Substitutions in a minibinder against an RNA polymerase sigma-70 factor

The binder covers a helical surface on an RNA polymerase sigma-70 factor from Bacillales. This surface mixes leucine and aromatic side chains with polar amides and charges of both signs. Against it lie two helices of a 74-residue minibinder. All structures and outcomes described here are model predictions, not experimental results.

Target sequence: MFEEEQAKTLNSELNVVYKYLRKHGISHVDAQDIVQETAFKFLSYSDSIKSQNIRGWLIRVALNYHHDQYRKKKRIKLGFNDEHLKLLSNDLPEDLLLGNEKKEEIQTTLDRLNPLYKELILLKYYWDLKYKDISILLDMKIDNVKTNLYRARNQFIKFYKEVKE

Starting binder sequence: MSEEDRRELKRLDEMSTAVVAEYLRLIRRERVAGGKERKEIEKIMRPLEKELIRLTWEFWGIRMKVEIEENAAQ

Predicted starting complex, target first:
Amino acid sequence: MFEEEQAKTLNSELNVVYKYLRKHGISHVDAQDIVQETAFKFLSYSDSIKSQNIRGWLIRVALNYHHDQYRKKKRIKLGFNDEHLKLLSNDLPEDLLLGNEKKEEIQTTLDRLNPLYKELILLKYYWDLKYKDISILLDMKIDNVKTNLYRARNQFIKFYKEVKE
Amino acid sequence: MSEEDRRELKRLDEMSTAVVAEYLRLIRRERVAGGKERKEIEKIMRPLEKELIRLTWEFWGIRMKVEIEENAAQ
């Protein structure tokens, strides 16, 4: 009975993860591989995971696996679409992201950022994760997520202005 | 999505849930077992791992088929 409840939770959360990966352009093969690997890691560590945090743990494992594969394959740049740009611009000064070449400028800026700051901006504005989910994904206290994201935005603003000039 | 696809996804989800639950029980037994019993449990776990891979392969294959059909209808 307890195991059946854990099994149902795992399948439900893996379906959510699969759908998010597919919606964000991950191939069926890669999404299936990520979900399957996440499932086996959950099964291996199930007693170590606090039951109220199963969703957060599954998201972290899936994104970490995806990020590791992404880094090992010759990196393909993540393409910001209009929805990503809207989310990012809401937390930046006034009309910073204006112009015909803003997508290219954003990518160049991201490539200059401190790796953690780049990751935080991608998690928050590319994957549209809430602070709590990012906190869970990075194993970082939520106050530290907020502080580091603030610093990431400031570094982004600084470098974006330099790239634009 | 067809009614046939919905029934098959439900069936595969129920089967995979049963396999995962049994696998969790075996892991917990393995952690408290002595050396000889532990090895016997590991032998039982191998077929379950293969069954889970097969069930998830079929499940996500149907999910991909449904996704393609729904996108083509738009």
């Amino acid at each position: 009975m307890f195991e059946e409840e854990q099994a149902k939770t795992l399948n439900s959360e893996l379906n959510v993860v699969y759908k998010y990966l597919r919606k964000h352009g991950i191939s069926h093969v890669d999404a299936q591989d990520i979900v399957q690997e996440t499932a086996f890691k959950f099964l291996s560590y199930s007693d170590s995971i606090k039951s109220q945090n199963i969703r957060g743990w599954l998201i972290r494992v899936a994104l970490n696996y995806h990020h590791d594969q992404y880094r090992k394959k010759k990196r393909i740049k993540l393409g910001f679409n209009d929805e990503h740009l809207k989310l990012l611009s809401n937390d930046l000064p006034e009309d910073l992201l204006l112009g015909n070449e803003k997508k290219e400028e954003i990518q160049t800026t991201l490539d200059r950022l401190n790796p953690l700051y780049k990751e935080l901006i991608l998690l928050k504005y590319y994957w549209d994760l809430k602070y709590k989910d990012i906190s869970i994904l990075l194993d970082m206290k939520i106050d530290n997520v907020k502080t580091n994201l603030y610093r990431a935005r400031n570094q982004f603003i600084k470098f974006y202005k330099e790239v634009k000039e | 999505m067809s009614e046939e696809d919905r029934r098959e996804l439900k069936r595969l989800d129920e089967m995979s849930t049963a396999v995962v639950a049994e696998y969790l029980r075996l892991i917990r037994r393995e952690r408290v077992a002595g050396g000889k019993e532990r090895k016997e449990i590991e032998k039982i776990m191998r077929p379950l791992e293969k069954e889970l891979i097969r069930l998830t392969w079929e499940f996500w294959g149907i999910r991909m088929k449904v996704e393609i059909e729904e996108n083509a209808a738009q």

Each variant is built on the best design so far and compared with it. Substitutions always refer to the binder, and they are carried forward only when the variant ranks higher.

1. When introduced into this binder, R25H is predicted to impair binding. In the starting design, this first-helix arginine rests against target E3 and forms a salt bridge with target E4. Histidine is shorter and mostly uncharged, so it probably suits this acidic pair less well. The variant cannot be placed reliably on the target, which leaves its contacts unknown.

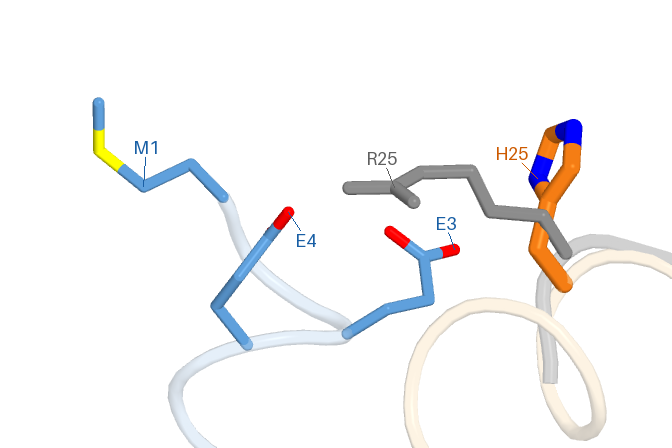
R25H near target E3 and E4, with the variant laid onto the earlier design's pose, the old side chain in gray, the new one in orange and target residues in blue. These views use one predicted model apiece and draw its polar contacts as dashes; only those that persist from model to model count as bonds in the text.

2. Put simply, M64Y is expected to make the binder stick far more tightly. The methionine, on the second helix, touches only target H28, whereas tyrosine lies against both H28 and R22. A broad aromatic ring is a good partner for the flat groups of histidine and arginine, which may explain the gain. This variant becomes the best design so far.

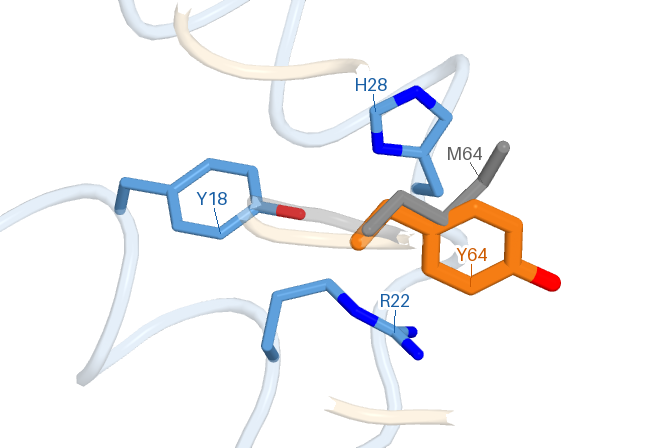
M64Y beside target Y18, R22 and H28.

3. For the R31T variant, the computed verdict is detrimental. Binder R31, on the first helix, makes a hydrogen bond to the backbone of target S44 and a salt bridge with target D47. Threonine keeps no consistent contact with the target, presumably because it has neither the reach nor the charge. R31 stays.

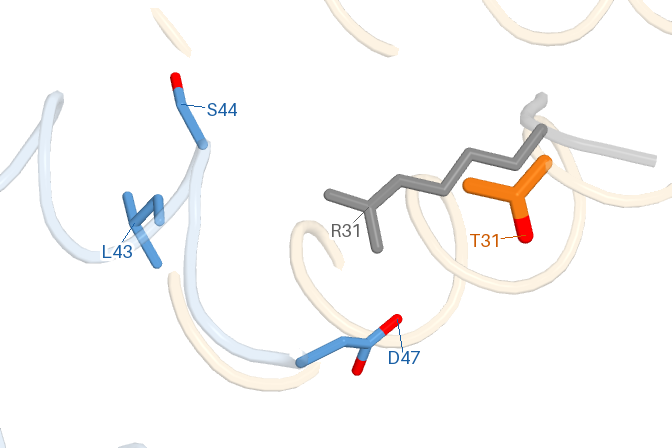
R31T with target L43, S44 and D47.

4. Introducing I53Q has essentially no effect on predicted binding. Like isoleucine, glutamine at this second-helix position lies against target Q36 and F40, and it adds a backbone hydrogen bond to Q36. An extra hydrogen bond need not pay off, since polar groups give up water to form it. I53 is retained.

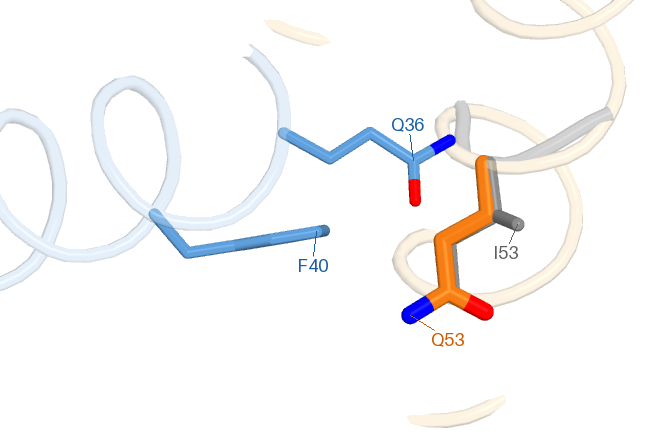
I53Q next to target Q36 and F40.

5. Together, R28K and R31K make the binder stick less tightly in the model. Binder R28 touches target F2, hydrogen-bonds to Q6 and forms salt bridges with E3 and D47, while K28 keeps only the bridge to E3. Binder K31 still pairs with target D47 but loses the backbone of S44. Charge alone seems insufficient to replace arginine's several hydrogen-bond donors, though the cost cannot be divided between the two substitutions. Neither is kept.

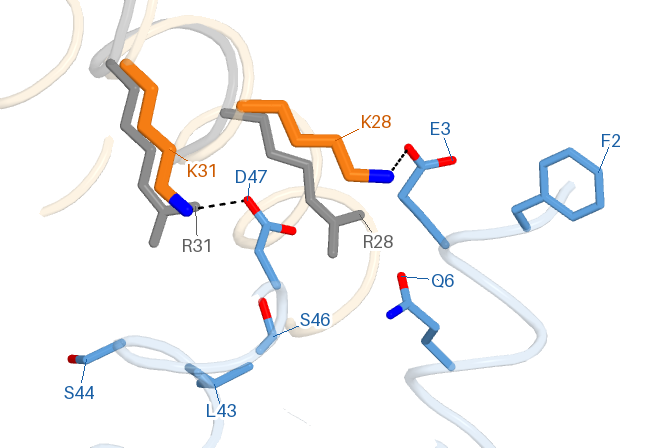
R28K and R31K among target F2, E3, Q6, S44 and D47.

6. The verdict computed for L24F is strongly detrimental. Binder L24, on the first helix, fits against target E3 and L43. With phenylalanine there, the model finds no dependable arrangement of the complex. Both side chains are hydrophobic, so a plausible cause is that the larger, rigid ring does not fit the available space. L24 stays.

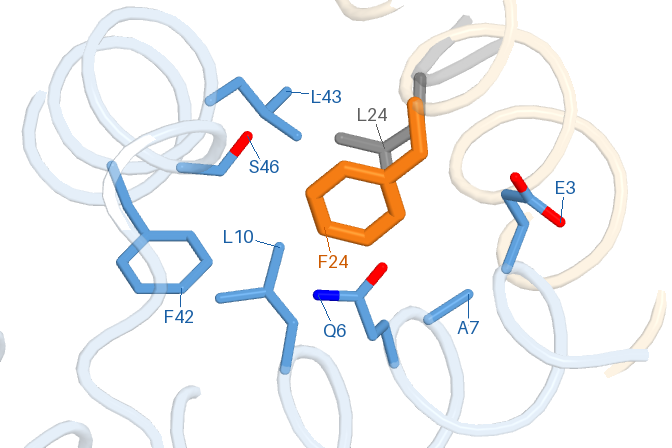
L24F surrounded by target E3, Q6, A7, L10 and L43.

7. When introduced into this binder, W57R improves predicted binding. Tryptophan at this second-helix position lies against target Q32 and makes a backbone hydrogen bond to it. Arginine loses that bond but preserves the packing and adds a salt bridge with target D33. Reaching this nearby negative charge may account for the improvement. W57R joins M64Y in the best design so far.

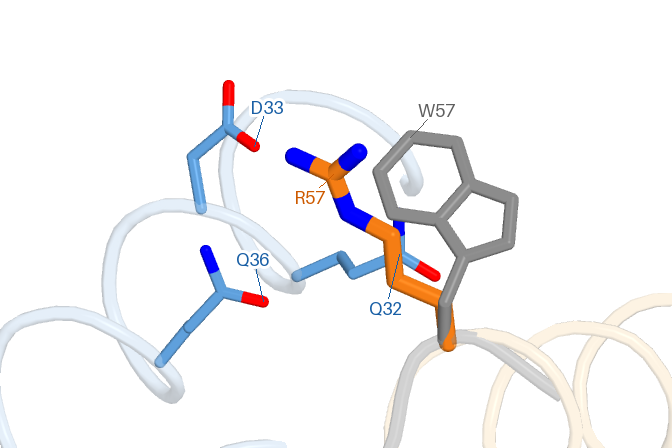
W57R beside target Q32, D33 and Q36.

8. Put simply, R28Y is predicted to make the binder stick far less tightly. Tyrosine touches target E3 and retains the hydrogen bond to Q6, but the salt bridges with E3 and D47 disappear. The second helix also loses contacts with target D33, Q36 and F40. A neutral ring appears to be a poor replacement for a positive charge between two acidic residues, and R28 remains.

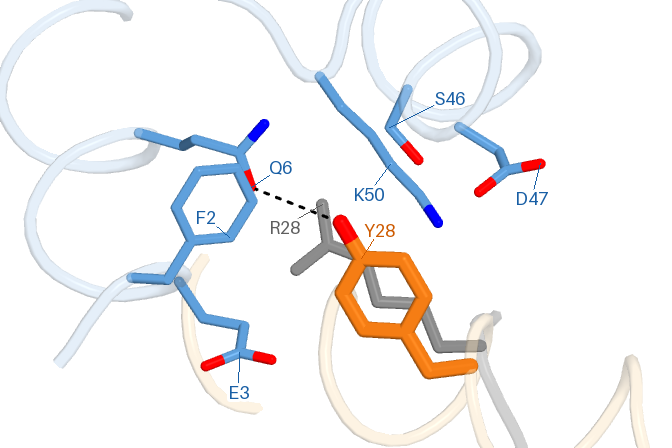
R28Y with target F2, E3, Q6 and D47.

9. For the variant combining Y23L and R63V, the computed verdict is beneficial. On the first helix, leucine takes over tyrosine's contact with target L43. On the second, valine removes a positive charge close to target K19 and rests against target Y18. Relief of repulsion and a better hydrophobic fit are both plausible, but neither substitution is tested alone. Elsewhere, binder V20 gains a contact with target L10, and binder R57 loses its bridge to target D33. Both substitutions are carried forward.

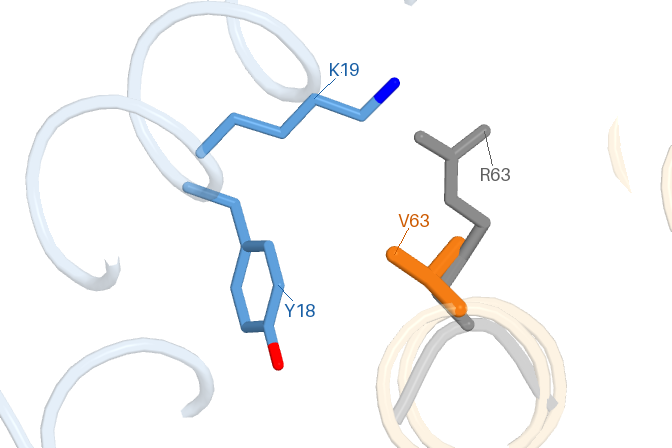
R63V near target Y18 and K19.

10. Introducing E49T leaves predicted binding about the same. Glutamate and threonine both touch target F40 from the second helix. The glutamate has no salt bridge with the target to lose, which may be why its charge is dispensable. The best design so far keeps E49.

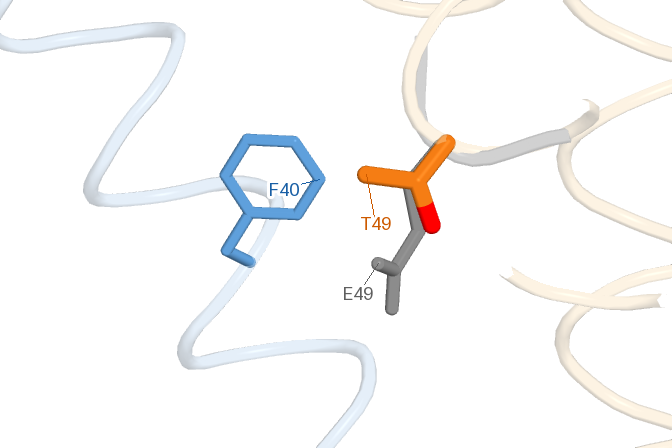
E49T beside target F40.

11. Together, R28G and Y64S are expected to make the binder stick much less tightly. Glycine removes the side chain that engages target F2, E3, Q6 and D47, while serine removes the ring that meets target R22 and H28. The variant has no reliable modelled placement. Stripping contacts from both helices is a likely cause, although the share of each is unknown, and both substitutions are dropped.

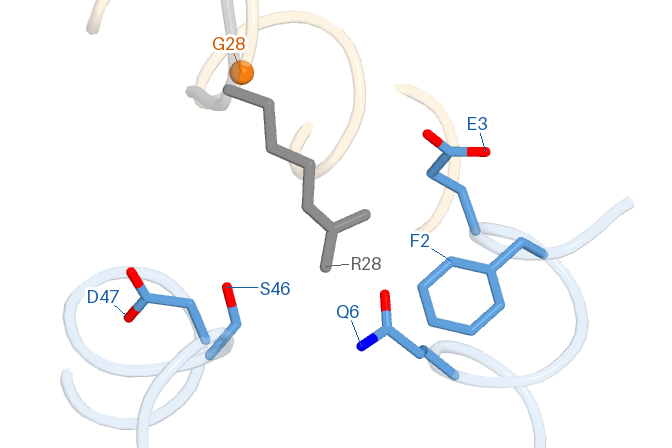
R28G with target F2, E3, Q6 and D47.

12. The model judges the I53Y variant detrimental. Tyrosine keeps isoleucine's contacts with target Q36 and F40 and adds a backbone hydrogen bond to Q36, just as the tolerated glutamine does, so the local contacts do not explain the result. The bulkier ring may shift the binder: on the other helix, S16 loses its hydrogen bond to target N11 as D13 gains one, and T17 leaves target K8. I53 stays.

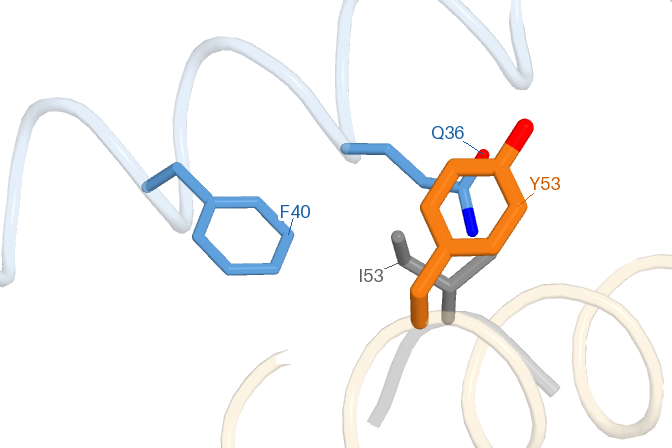
I53Y next to target Q36 and F40.

13. When introduced into this binder, L23W is predicted to impair binding severely. Tryptophan still touches target L43, as leucine does, but the neighbouring binder residue I27 no longer does. Contacts with target K8 and N11 change as well. The large indole may crowd this patch and displace the first helix, and it is not carried forward.

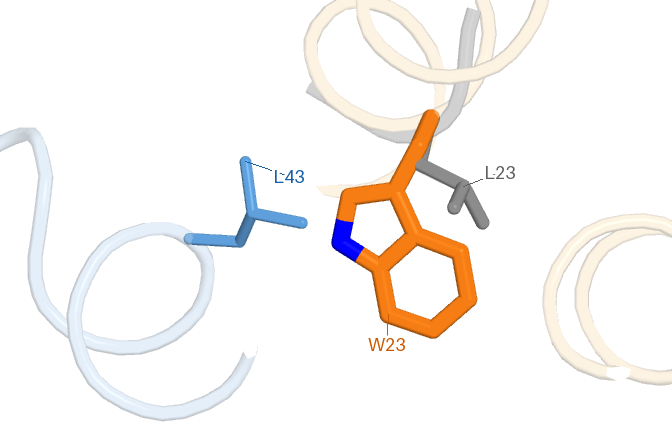
L23W beside target L43.

14. Put simply, I27V leaves the binder sticking about as before in the model. Isoleucine rests against target L43, whereas valine, one carbon smaller, only grazes it. Binder L23 and L24 also cover that leucine, which may make the trimming easy to absorb. With no gain, I27 is retained.

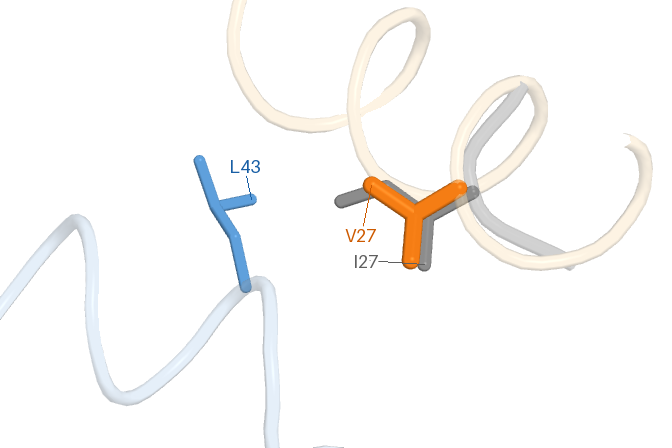
I27V near target L43.

15. For the L23V variant, the computed verdict is detrimental. Valine maintains the contact with target L43, but binder T17 loses target K8 and binder L52 loses target F40. The shorter, beta-branched side chain may seat the helices differently. Taken with the tryptophan result, this suggests that size and shape matter at position 23, where leucine stays.

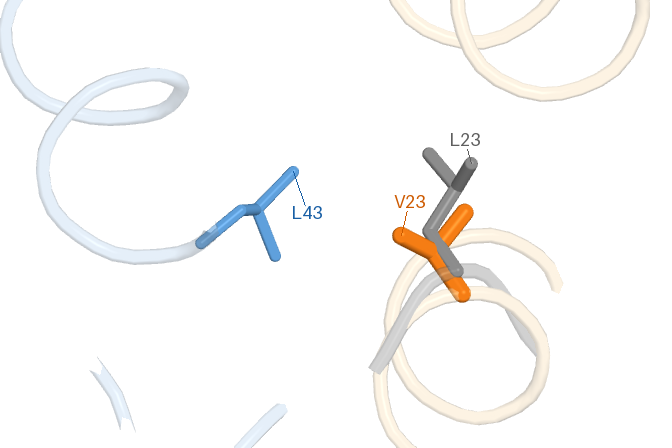
L23V next to target L43.

16. Introducing L23M and Y64D together impairs predicted binding. Methionine still meets target L43. Aspartate trades the tyrosine's packing against target R22 and H28 for a salt bridge with R22, hydrogen bonds to Y18 and H28, and contact with Y18. Meanwhile, binder L52, W60 and V63 lose contacts with target F40, L14 and Y18, respectively. The new polar bonds may not repay the lost packing, but neither substitution can be blamed alone, and neither is kept.

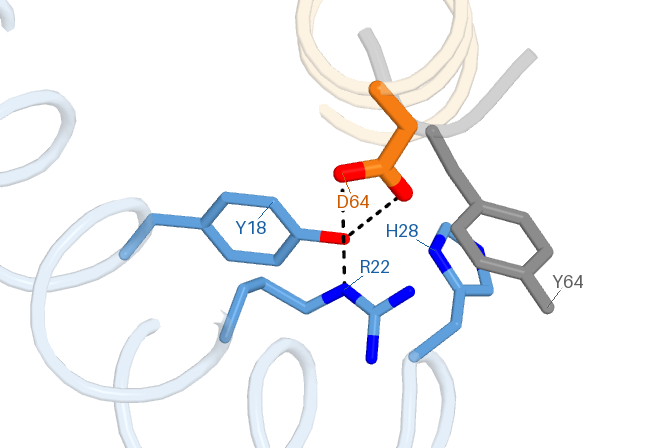
Y64D among target Y18, R22 and H28.

17. In plain terms, E67A is expected to loosen the binder's hold. Binder E67, late in the second helix, forms a salt bridge with target R22, while alanine makes no lasting contact with the target. Losing the charge pair is the simplest explanation, although binder V20 also parts from target L10. E67 remains.

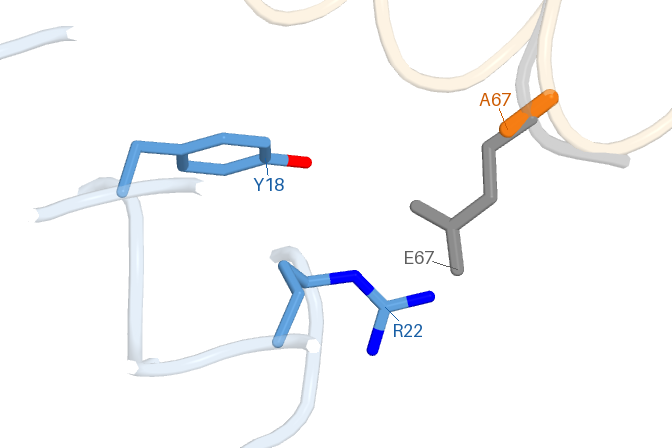
E67A beside target Y18 and R22.

18. The verdict computed for L23K with I27T is strongly detrimental. Both original side chains lie against target L43; lysine still does, but threonine scarcely reaches it. Because valine at position 27 gives up similar contact without penalty, the likelier problem is placing charged and polar groups around a hydrophobic residue. Their separate effects are unresolved, and the pair is discarded.

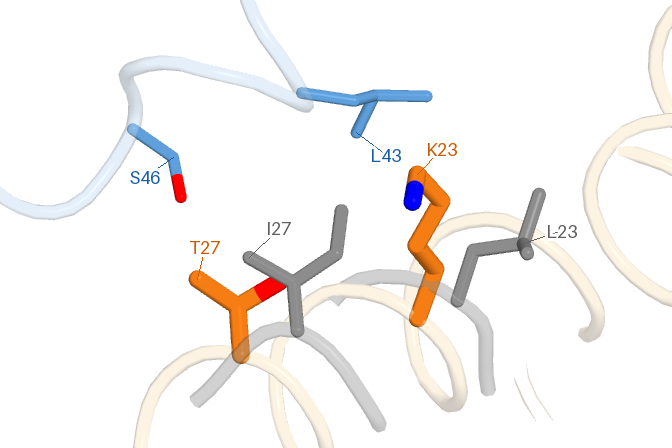
L23K and I27T near target L43 and S46.

19. When introduced together, R28Y and G61S are predicted to impair binding. Here tyrosine holds none of the arginine's contacts with target F2, E3, Q6 and D47. Serine, like the glycine it replaces, only brushes target H28 and Q32. The result is consistent with the harm R28Y does alone in variant 8. The penalty is milder, but the parent design also differs, so G61S cannot be credited with softening it. Neither substitution is kept.

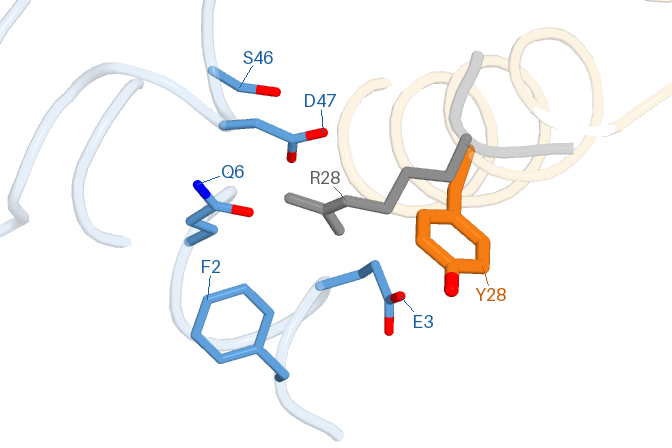
R28Y among target F2, E3, Q6, S46 and D47.

The best design overall is variant 9, which carries Y23L, W57R, R63V and M64Y. It ranks far above the starting design, and its interface is predicted with confidence.

Final binder sequence: MSEEDRRELKRLDEMSTAVVAELLRLIRRERVAGGKERKEIEKIMRPLEKELIRLTREFWGIVYKVEIEENAAQ

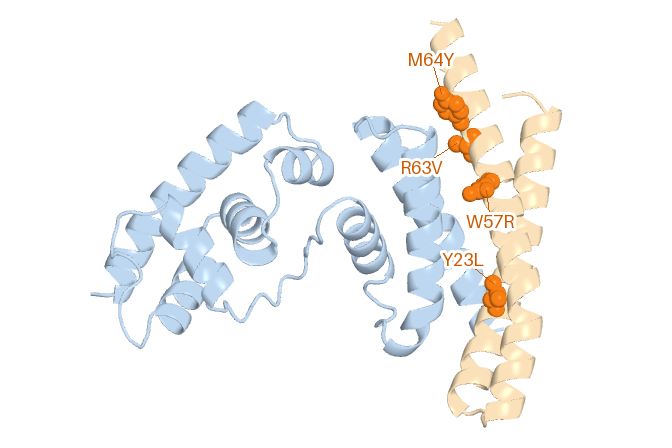
The whole final complex, with the target in pale blue, the binder in pale orange and the side chains that differ from the start as orange spheres.

On the binder's first helix, the predictions favor arginines at positions 25, 28 and 31, facing target E3, E4 and D47. Every variant that replaces one of them ranks lower, even the lysine pair that preserves the charge. Around target L43, they favor medium-sized hydrophobic side chains: leucine at binder positions 23 and 24, and isoleucine or valine at 27. The choices to avoid there are phenylalanine at 24, tryptophan or valine at 23, and polar residues at 23 and 27 together.

On the second helix, the predictions favor tyrosine at 64 against target R22 and H28, with glutamate at 67 pairing with R22. Arginine is preferred to tryptophan at 57, near target Q32 and D33, although its salt bridge does not persist in the final model. Valine at 63 avoids a like charge beside target K19, but its support comes only in combination with Y23L. Binder position 49 accepts threonine, and 53 accepts glutamine but fares worse with tyrosine.

The modelled interface also rests on binder W60, which contacts target L14, N15, Y18, Q32 and V35, and on hydrogen bonds from binder S16 and T17 to target N11 and from binder T56 to target Q36, though no variant tests these positions. Overall, the predictions favor a binder that meets the target's charged patches with opposite charges and covers its hydrophobic and aromatic surfaces with side chains sized to fit.